Student: An isoleucine on one of the target's strands lies amid this site, with aromatic residues nearby. The target is a predicted URI-domain endonuclease from Bacteroidota.

Target sequence: MCYCYILYSESLDKYYIGHSCESLQERLRKHLSNHKGFTSKAKDWIIIYFENFNSKIEAYKREREIKAWKSKSKIQKLIGEINQIEHPDL

Starting 87-residue minibinder: SGLKALRKIRRELRRLVRKALKAYKKEKGAKAYIKKLAEQAEKIYEAIEASNLSEDIKQQAIQYFEIIYLTMGMMRYMLRLKELAAQ

Predicted complex (target, then binder):
């Protein structure tokens, strides 16, 4: 199980796009504890989106696709198309 | 035992996200409150990881935690977007 995921920082008003075959919580923990790199610039990163993939290659291709948009509005549209807030088991 | 623990974890996490949804619909003060609920969910995650539950039970609990945690993150993000649009 691999993921393409998006983090958001309210303090920076910035997005981070990544992929991983680790659990999302382990990946977030590493971003929050990381003293180097882009995500070290804030402590308020939250997971706002993910997609599942069967392979790392497919997750990486999706990450590159989303990064290539270079567009906050396209990311906002992508996330707004997901009806995750109306979860039926909740 | 393991299955009983899993049901209790899921019930507690469900309670948190339902509170978050209620606050989300009211909007005022919701971001700060949902942040506190997400922090409570993080403590539950840490307890799952530190527990002596079987790996199968841990993975099921963690999967449910991830859904709940993402839902609360989305709520906070959407509330932020509404704030920015109002500026």
């Amino acid at each position: 199980m691999c993921y393409c995921y998006i983090l958001y920082s309210e303090s920076l008003d910035k997005y981070y796009i990544g992929h991983s075959c680790e659990s999302l919580q382990e990946r977030l923990r590493k971003h929050l504890s990381n003293h180097k790199g882009f995500t070290s610039k804030a402590k308020d990163w939250i997971i706002i989106y993910f997609e599942n993939f069967n392979s790392k290659i497919e997750a990486y291709k999706r990450e590159r696709e989303i990064k290539a948009w270079k567009s906050k509005s396209k990311i906002q549209k992508l996330i707004g198309e997901i009806n995750q807030i109306e979860h039926p088991d909740l | 035992s393991g299955l009983k623990a899993l049901r209790k974890i899921r019930r507690e996490l469900r309670r948190l996200v339902r509170k978050a949804l209620k606050a989300y619909k009211k909007e005022k003060g919701a971001k700060a409150y949902i942040k506190k609920l997400a922090e409570q969910a993080e403590k539950i995650y840490e307890a799952i990881e530190a527990s002596n539950l079987s790996e199968d039970i841990k993975q099921q609990a963690i999967q449910y935690f991830e859904i709940i945690y993402l839902t609360m993150g989305m709520m906070r993000y959407m509330l932020r977007l509404k704030e920015l649009a109002a500026q």

How do they meet?

Tutor: That isoleucine, I48, touches L70, M74 and Y77 on binder helix 3. Helix 2 passes target Q25 and E26, and helix 1 meets the target's tail. All structures and shifts in binding here come from computation, with no measurement to confirm them.

Student: What does M74D/R80N do in helix 3?

Tutor: It is predicted to impair binding, so the start remains the running best. M74 lies against target I48, and R80 against Y8 and E10; the mutant cannot be placed reliably. Carboxylate beside isoleucine may be costly, but either replacement could be responsible.

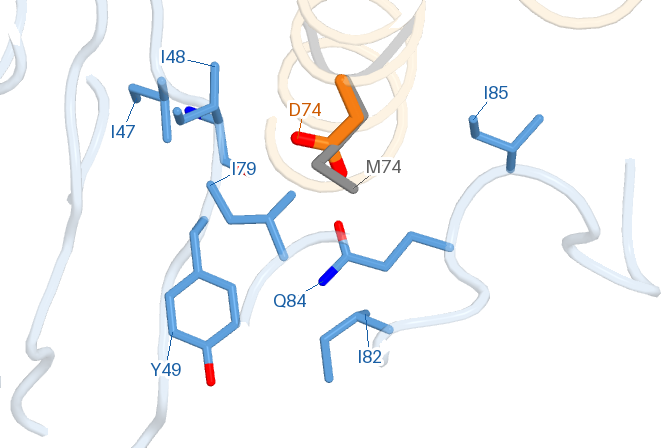
M74D overlaid on the earlier pose near target I48 and I85, with the old side chain gray, the new orange and target residues blue. Throughout, dashed lines are the polar contacts of just the one model drawn; some don't hold up in repeat predictions, and the text doesn't count them.

Student: And Y69F/L70V?

Tutor: It outperforms the start in silico by a wide margin and becomes the running best. F69 keeps target L28, V70 adds Y49 to I47, I48 and F50, and binder E66 gains a hydrogen bond to target Y3. The helix may seat better, though neither replacement is isolated.

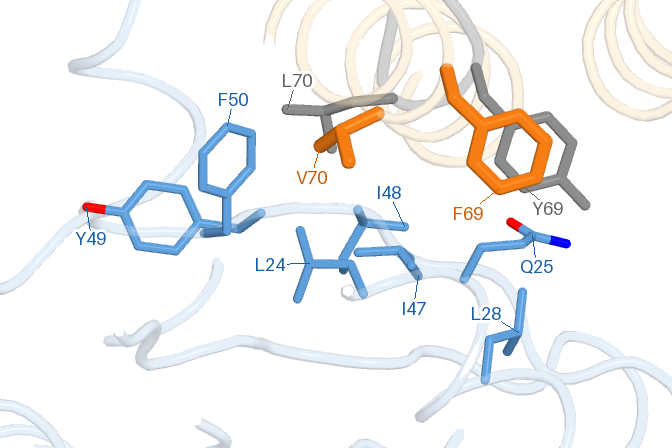
Y69F/L70V beside target L28 and I47 through F50.

Student: What about I67V/E83D?

Tutor: It is expected to hurt greatly. I67 grazes target F50 and E83 sits near E10; neither shorter side chain keeps a steady contact. The binder shifts, losing packing against target Q25, L28 and I48, which may explain the drop.

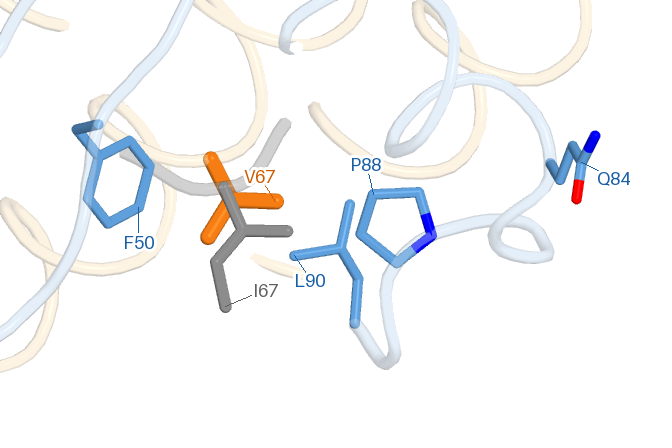
I67V near target F50, Q84 and L90.

Student: Y77R, on its own?

Tutor: That is computed to be strongly unfavorable. Y77 nestles among target Y8, Y15, I48 and I79, hydrogen-bonding to Y15. Arginine yields no dependable arrangement, plausibly because a flexible, charged chain suits this largely nonpolar pocket poorly.

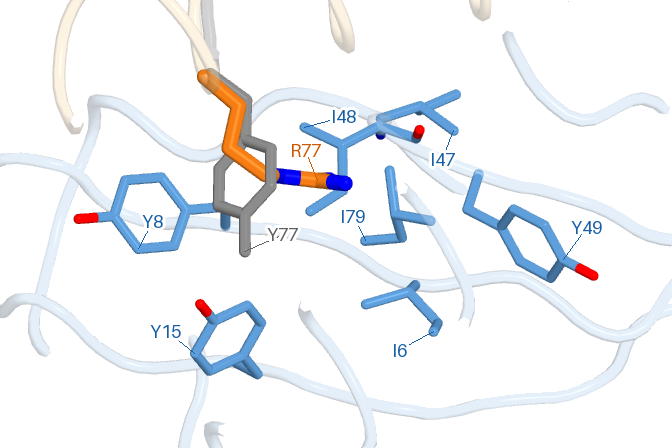
Y77R overlaid on the earlier pose among target Y8, Y15, I48 and I79.

Student: How does E42Q/R76V fare?

Tutor: It underperforms badly in silico. Position 42, in helix 2, still hydrogen-bonds to target Q25, and 76 still touches I46, while binder K35 gains a salt bridge to target E10. The contacts don't explain the loss.

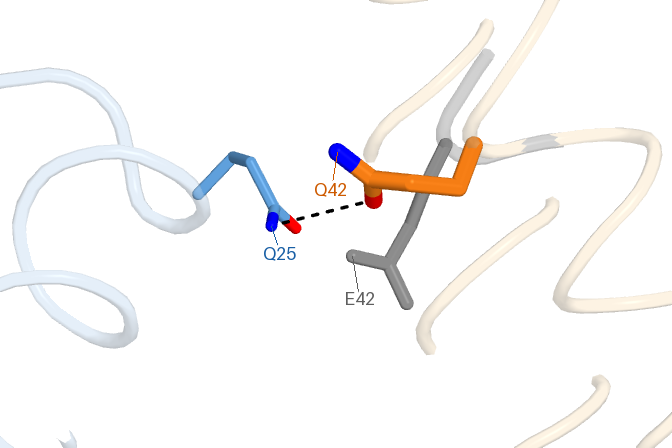
E42Q beside target Q25.

Student: And Y45H/G73Q?

Tutor: The pair is predicted to impair binding severely. Y45 hydrogen-bonds to target S23 and leans on Q25, while G73 skims I46 through I48. No trustworthy placement emerges; glutamine may crowd that strand, though losing the tyrosine could also matter.

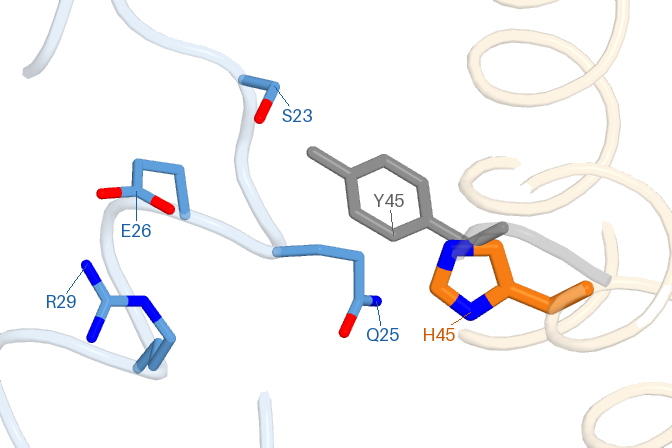
Y45H near target S23, Q25 and E26.

Student: What happens with E66V/G73V?

Tutor: It is computed to be highly unfavorable, leaving the binder's position uncertain. Valine cannot reproduce E66's hydrogen bonds to target Y3 and the L24 backbone, and bulk at 73 may again obstruct the strand.

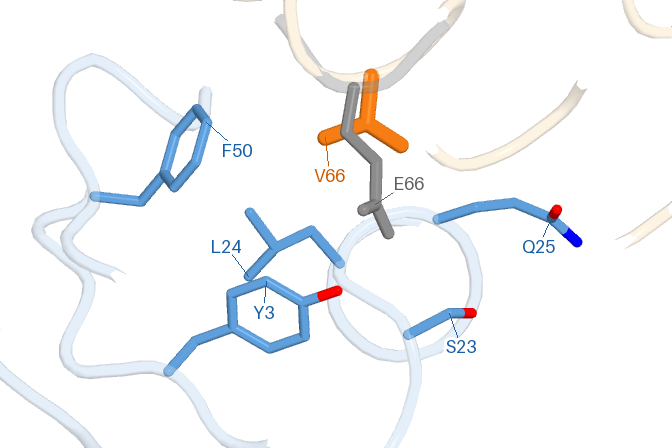
E66V near target Y3, L24 and F50.

Student: Leucine twice, F69L/Y77L?

Tutor: This mutant is expected to hurt substantially, and has no reliable bound model. It removes the rings facing target L28 and the Y8/Y15 pocket. Leucine remains hydrophobic, so shape or the hydrogen bond to Y15 may be what is missing.

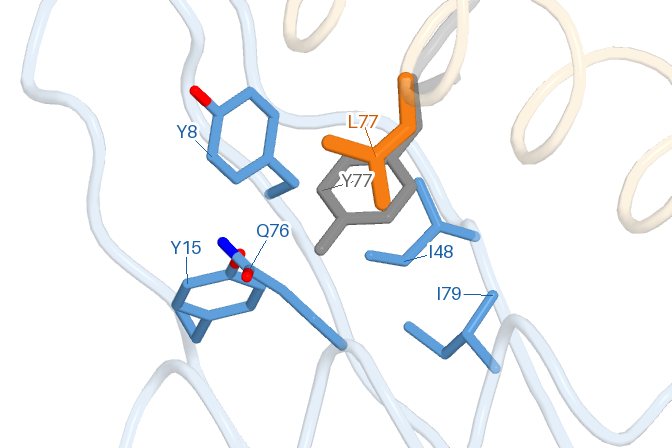
Y77L overlaid on the earlier pose beside target Y8, Y15 and I48.

Student: What does V70M change?

Tutor: Predicted binding is essentially unchanged, so valine stays. Methionine covers the same target stretch, I47 through F50, suggesting room for different nonpolar shapes.

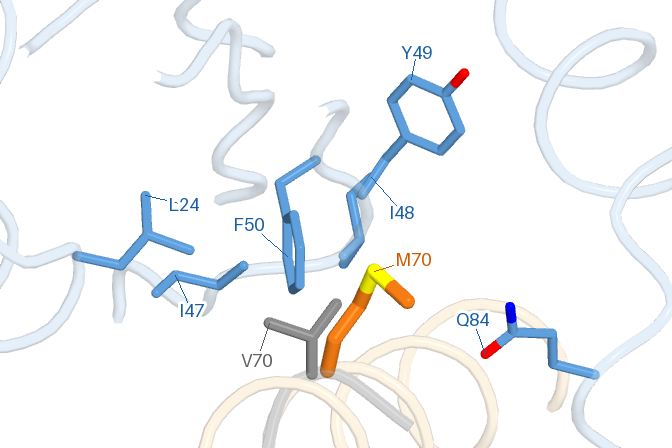
V70M against target I47 through F50.

Student: And E83D alone?

Tutor: It underperforms in silico. Aspartate leaves the like charge of target E10, and binder E49 gains a salt bridge to target R29, so the contacts offer no explanation. The steeper fall of I67V/E83D suggests I67V contributes there.

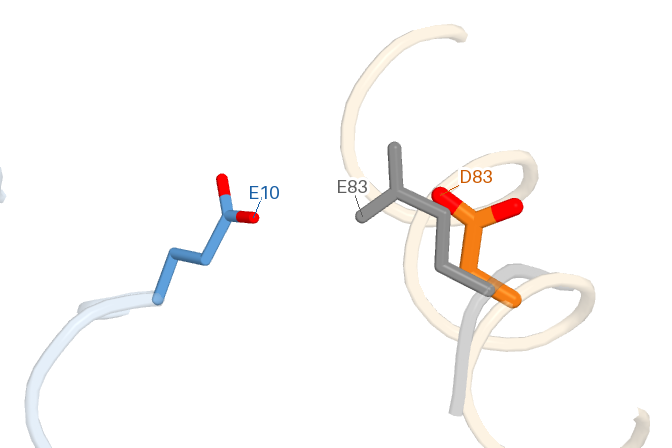
E83D near target E10.

Student: How about E66R/Y77A?

Tutor: It is predicted to impair binding sharply. The binder docks differently: R66 abandons target Y3 and L24 for Y8 and a salt bridge with D13, while A77 meets F50. Losing the tyrosine's hold on its pocket may permit this rearrangement.

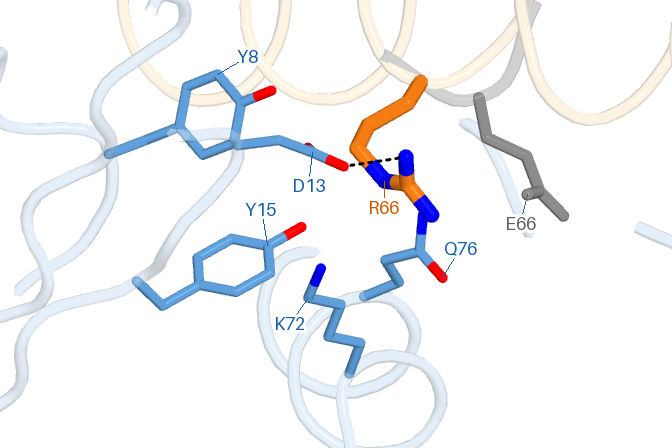
E66R near target Y8 and D13, with the old binder overlaid on the new pose.

Student: What does E49K do in helix 2?

Tutor: It is expected to help, and joins the running best. E49 has no steady partner, whereas lysine forms a salt bridge with target E26, so charge complementarity is the likely reason. Binder Y45 also gains a hydrogen bond to that glutamate.

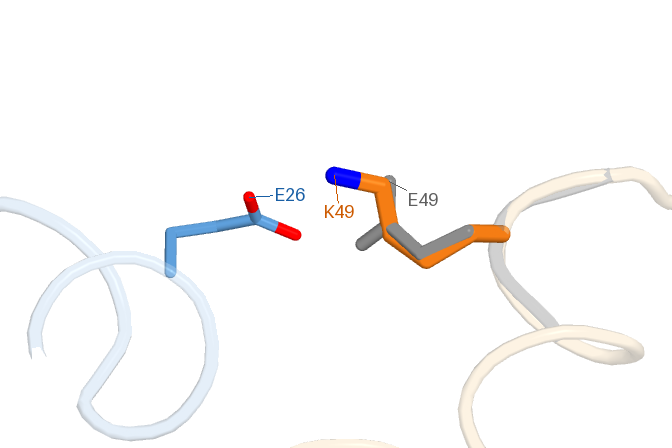
E49K beside target E26.

Student: And E66P?

Tutor: That is computed to be unfavorable. Proline touches target F50 but gives up the hydrogen bonds to Y3 and L24, and contacts with target S23, I85 and L90 are lost elsewhere. It may distort helix 3.

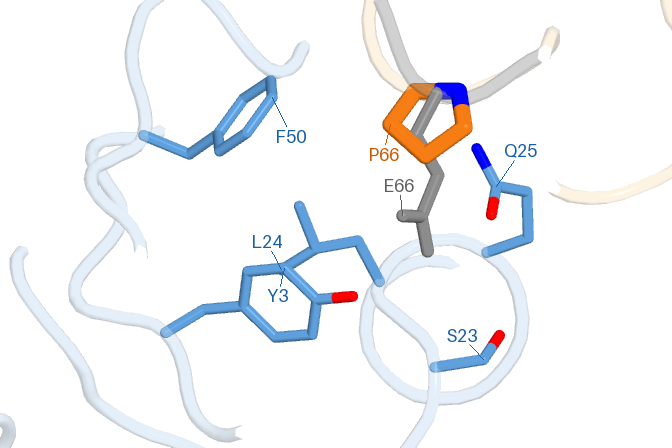
E66P near target Y3, L24 and F50.

Student: What about Y45N/I67Y?

Tutor: It comes out about level in silico and isn't kept. Position 45 trades hydrogen bonds with target S23 and E26 for one with Q25, while Y67 adds packing against Q84, P88 and L90. Gains and losses may cancel.

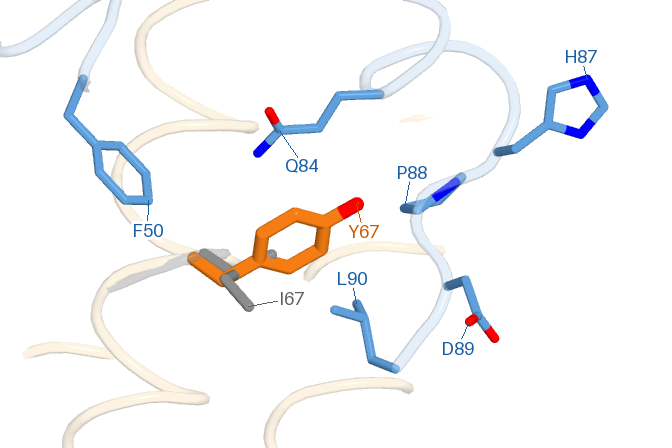
I67Y among target Q84, P88 and L90.

Student: How does E66N/I68A compare?

Tutor: It is predicted to improve binding, and both replacements carry forward. N66 rests against target L24 and F50 without glutamate's hydrogen bonds, so those appear dispensable. Position 68 still only brushes target L90, which binder R10 and V17 now engage. The credit cannot be divided.

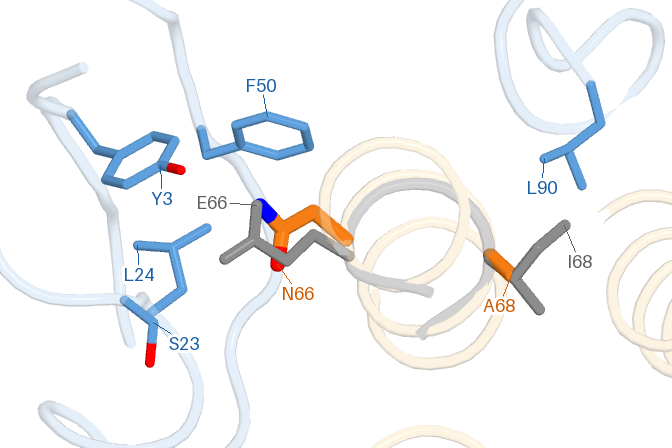
E66N/I68A with target L24, F50 and L90.

Student: And E42H/G73W?

Tutor: It underperforms heavily in silico, with no credible docking. E42's hydrogen bond to target Q25 is at risk, and tryptophan probably cannot fit where glycine skims I46 through I48.

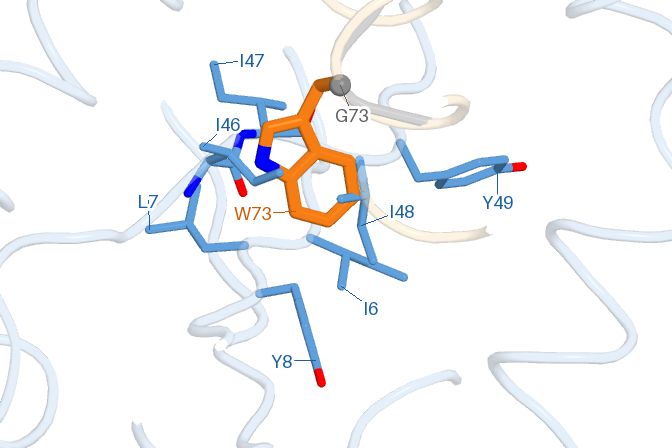
G73W overlaid on the earlier pose against target I46, I47 and I48.

Student: What does E46W/L84S do?

Tutor: It is computed to be roughly neutral and isn't retained. Tryptophan lies against target E26 and R29, replacing both repulsion from the former and a salt bridge with the latter, perhaps an even trade. S84 loses only glancing contact with target Y8 and D13.

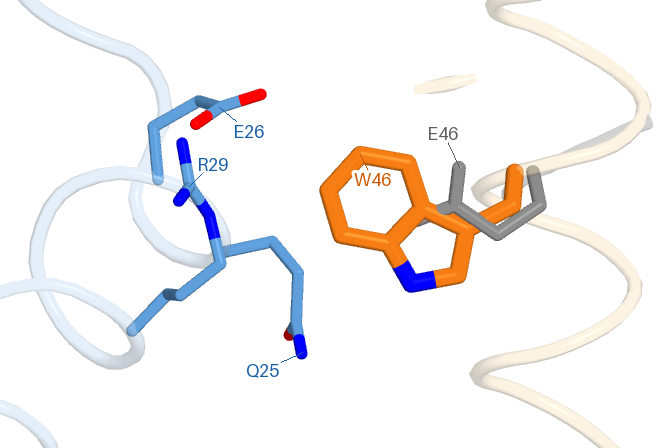
E46W beside target E26 and R29.

Student: And Q63E/M74R?

Tutor: Little change in binding is expected, so the running best stands. Q63 hardly reaches the target, whereas E63 hydrogen-bonds to its Y3 and N52. R74 keeps target I48 and bonds to the I79 backbone, but loses Y49, I82, Q84 and I85. New polar contacts may offset lost packing.

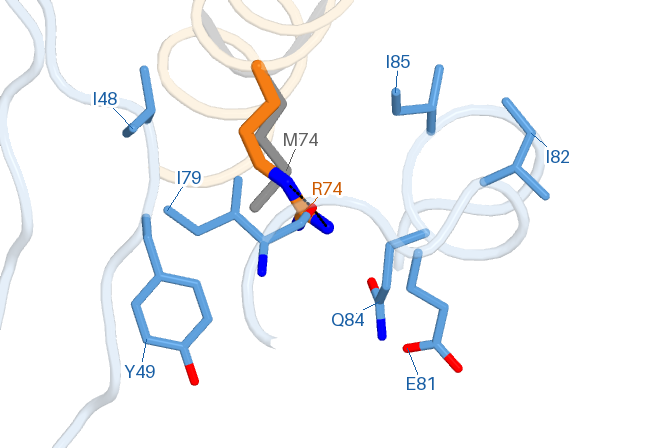
M74R near target I48, I79 and I85.

Student: Which design ranks highest overall?

Tutor: The one carrying E49K/E66N/I68A/Y69F/L70V, which far outperforms the start in silico and has a confidently modelled interface: SGLKALRKIRRELRRLVRKALKAYKKEKGAKAYIKKLAEQAEKIYEAIKASNLSEDIKQQAIQYFNIAFVTMGMMRYMLRLKELAAQ

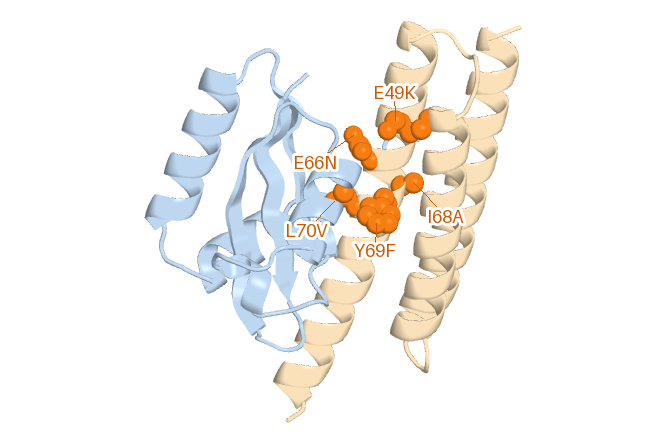
The final complex, with the target pale blue, the binder pale orange and side chains differing from the start as orange spheres.

Student: What does this target want from a binder?

Tutor: The predictions favor a nonpolar helix 3 face across target L28 and I47 through F50: phenylalanine at 69, valine or methionine at 70, a long side chain at 74, and tyrosine at 77 in the Y8/Y15 pocket. Around it, they favor lysine at 49 opposite target E26, and N66 together with A68, while helix 1 holds the target's tail.

They disfavor arginine at 77, proline at 66 and aspartate at 83. Enlarging G73, shortening I67 and placing aspartate at 74 also look risky, as does E42Q/R76V, although that evidence comes only from paired replacements.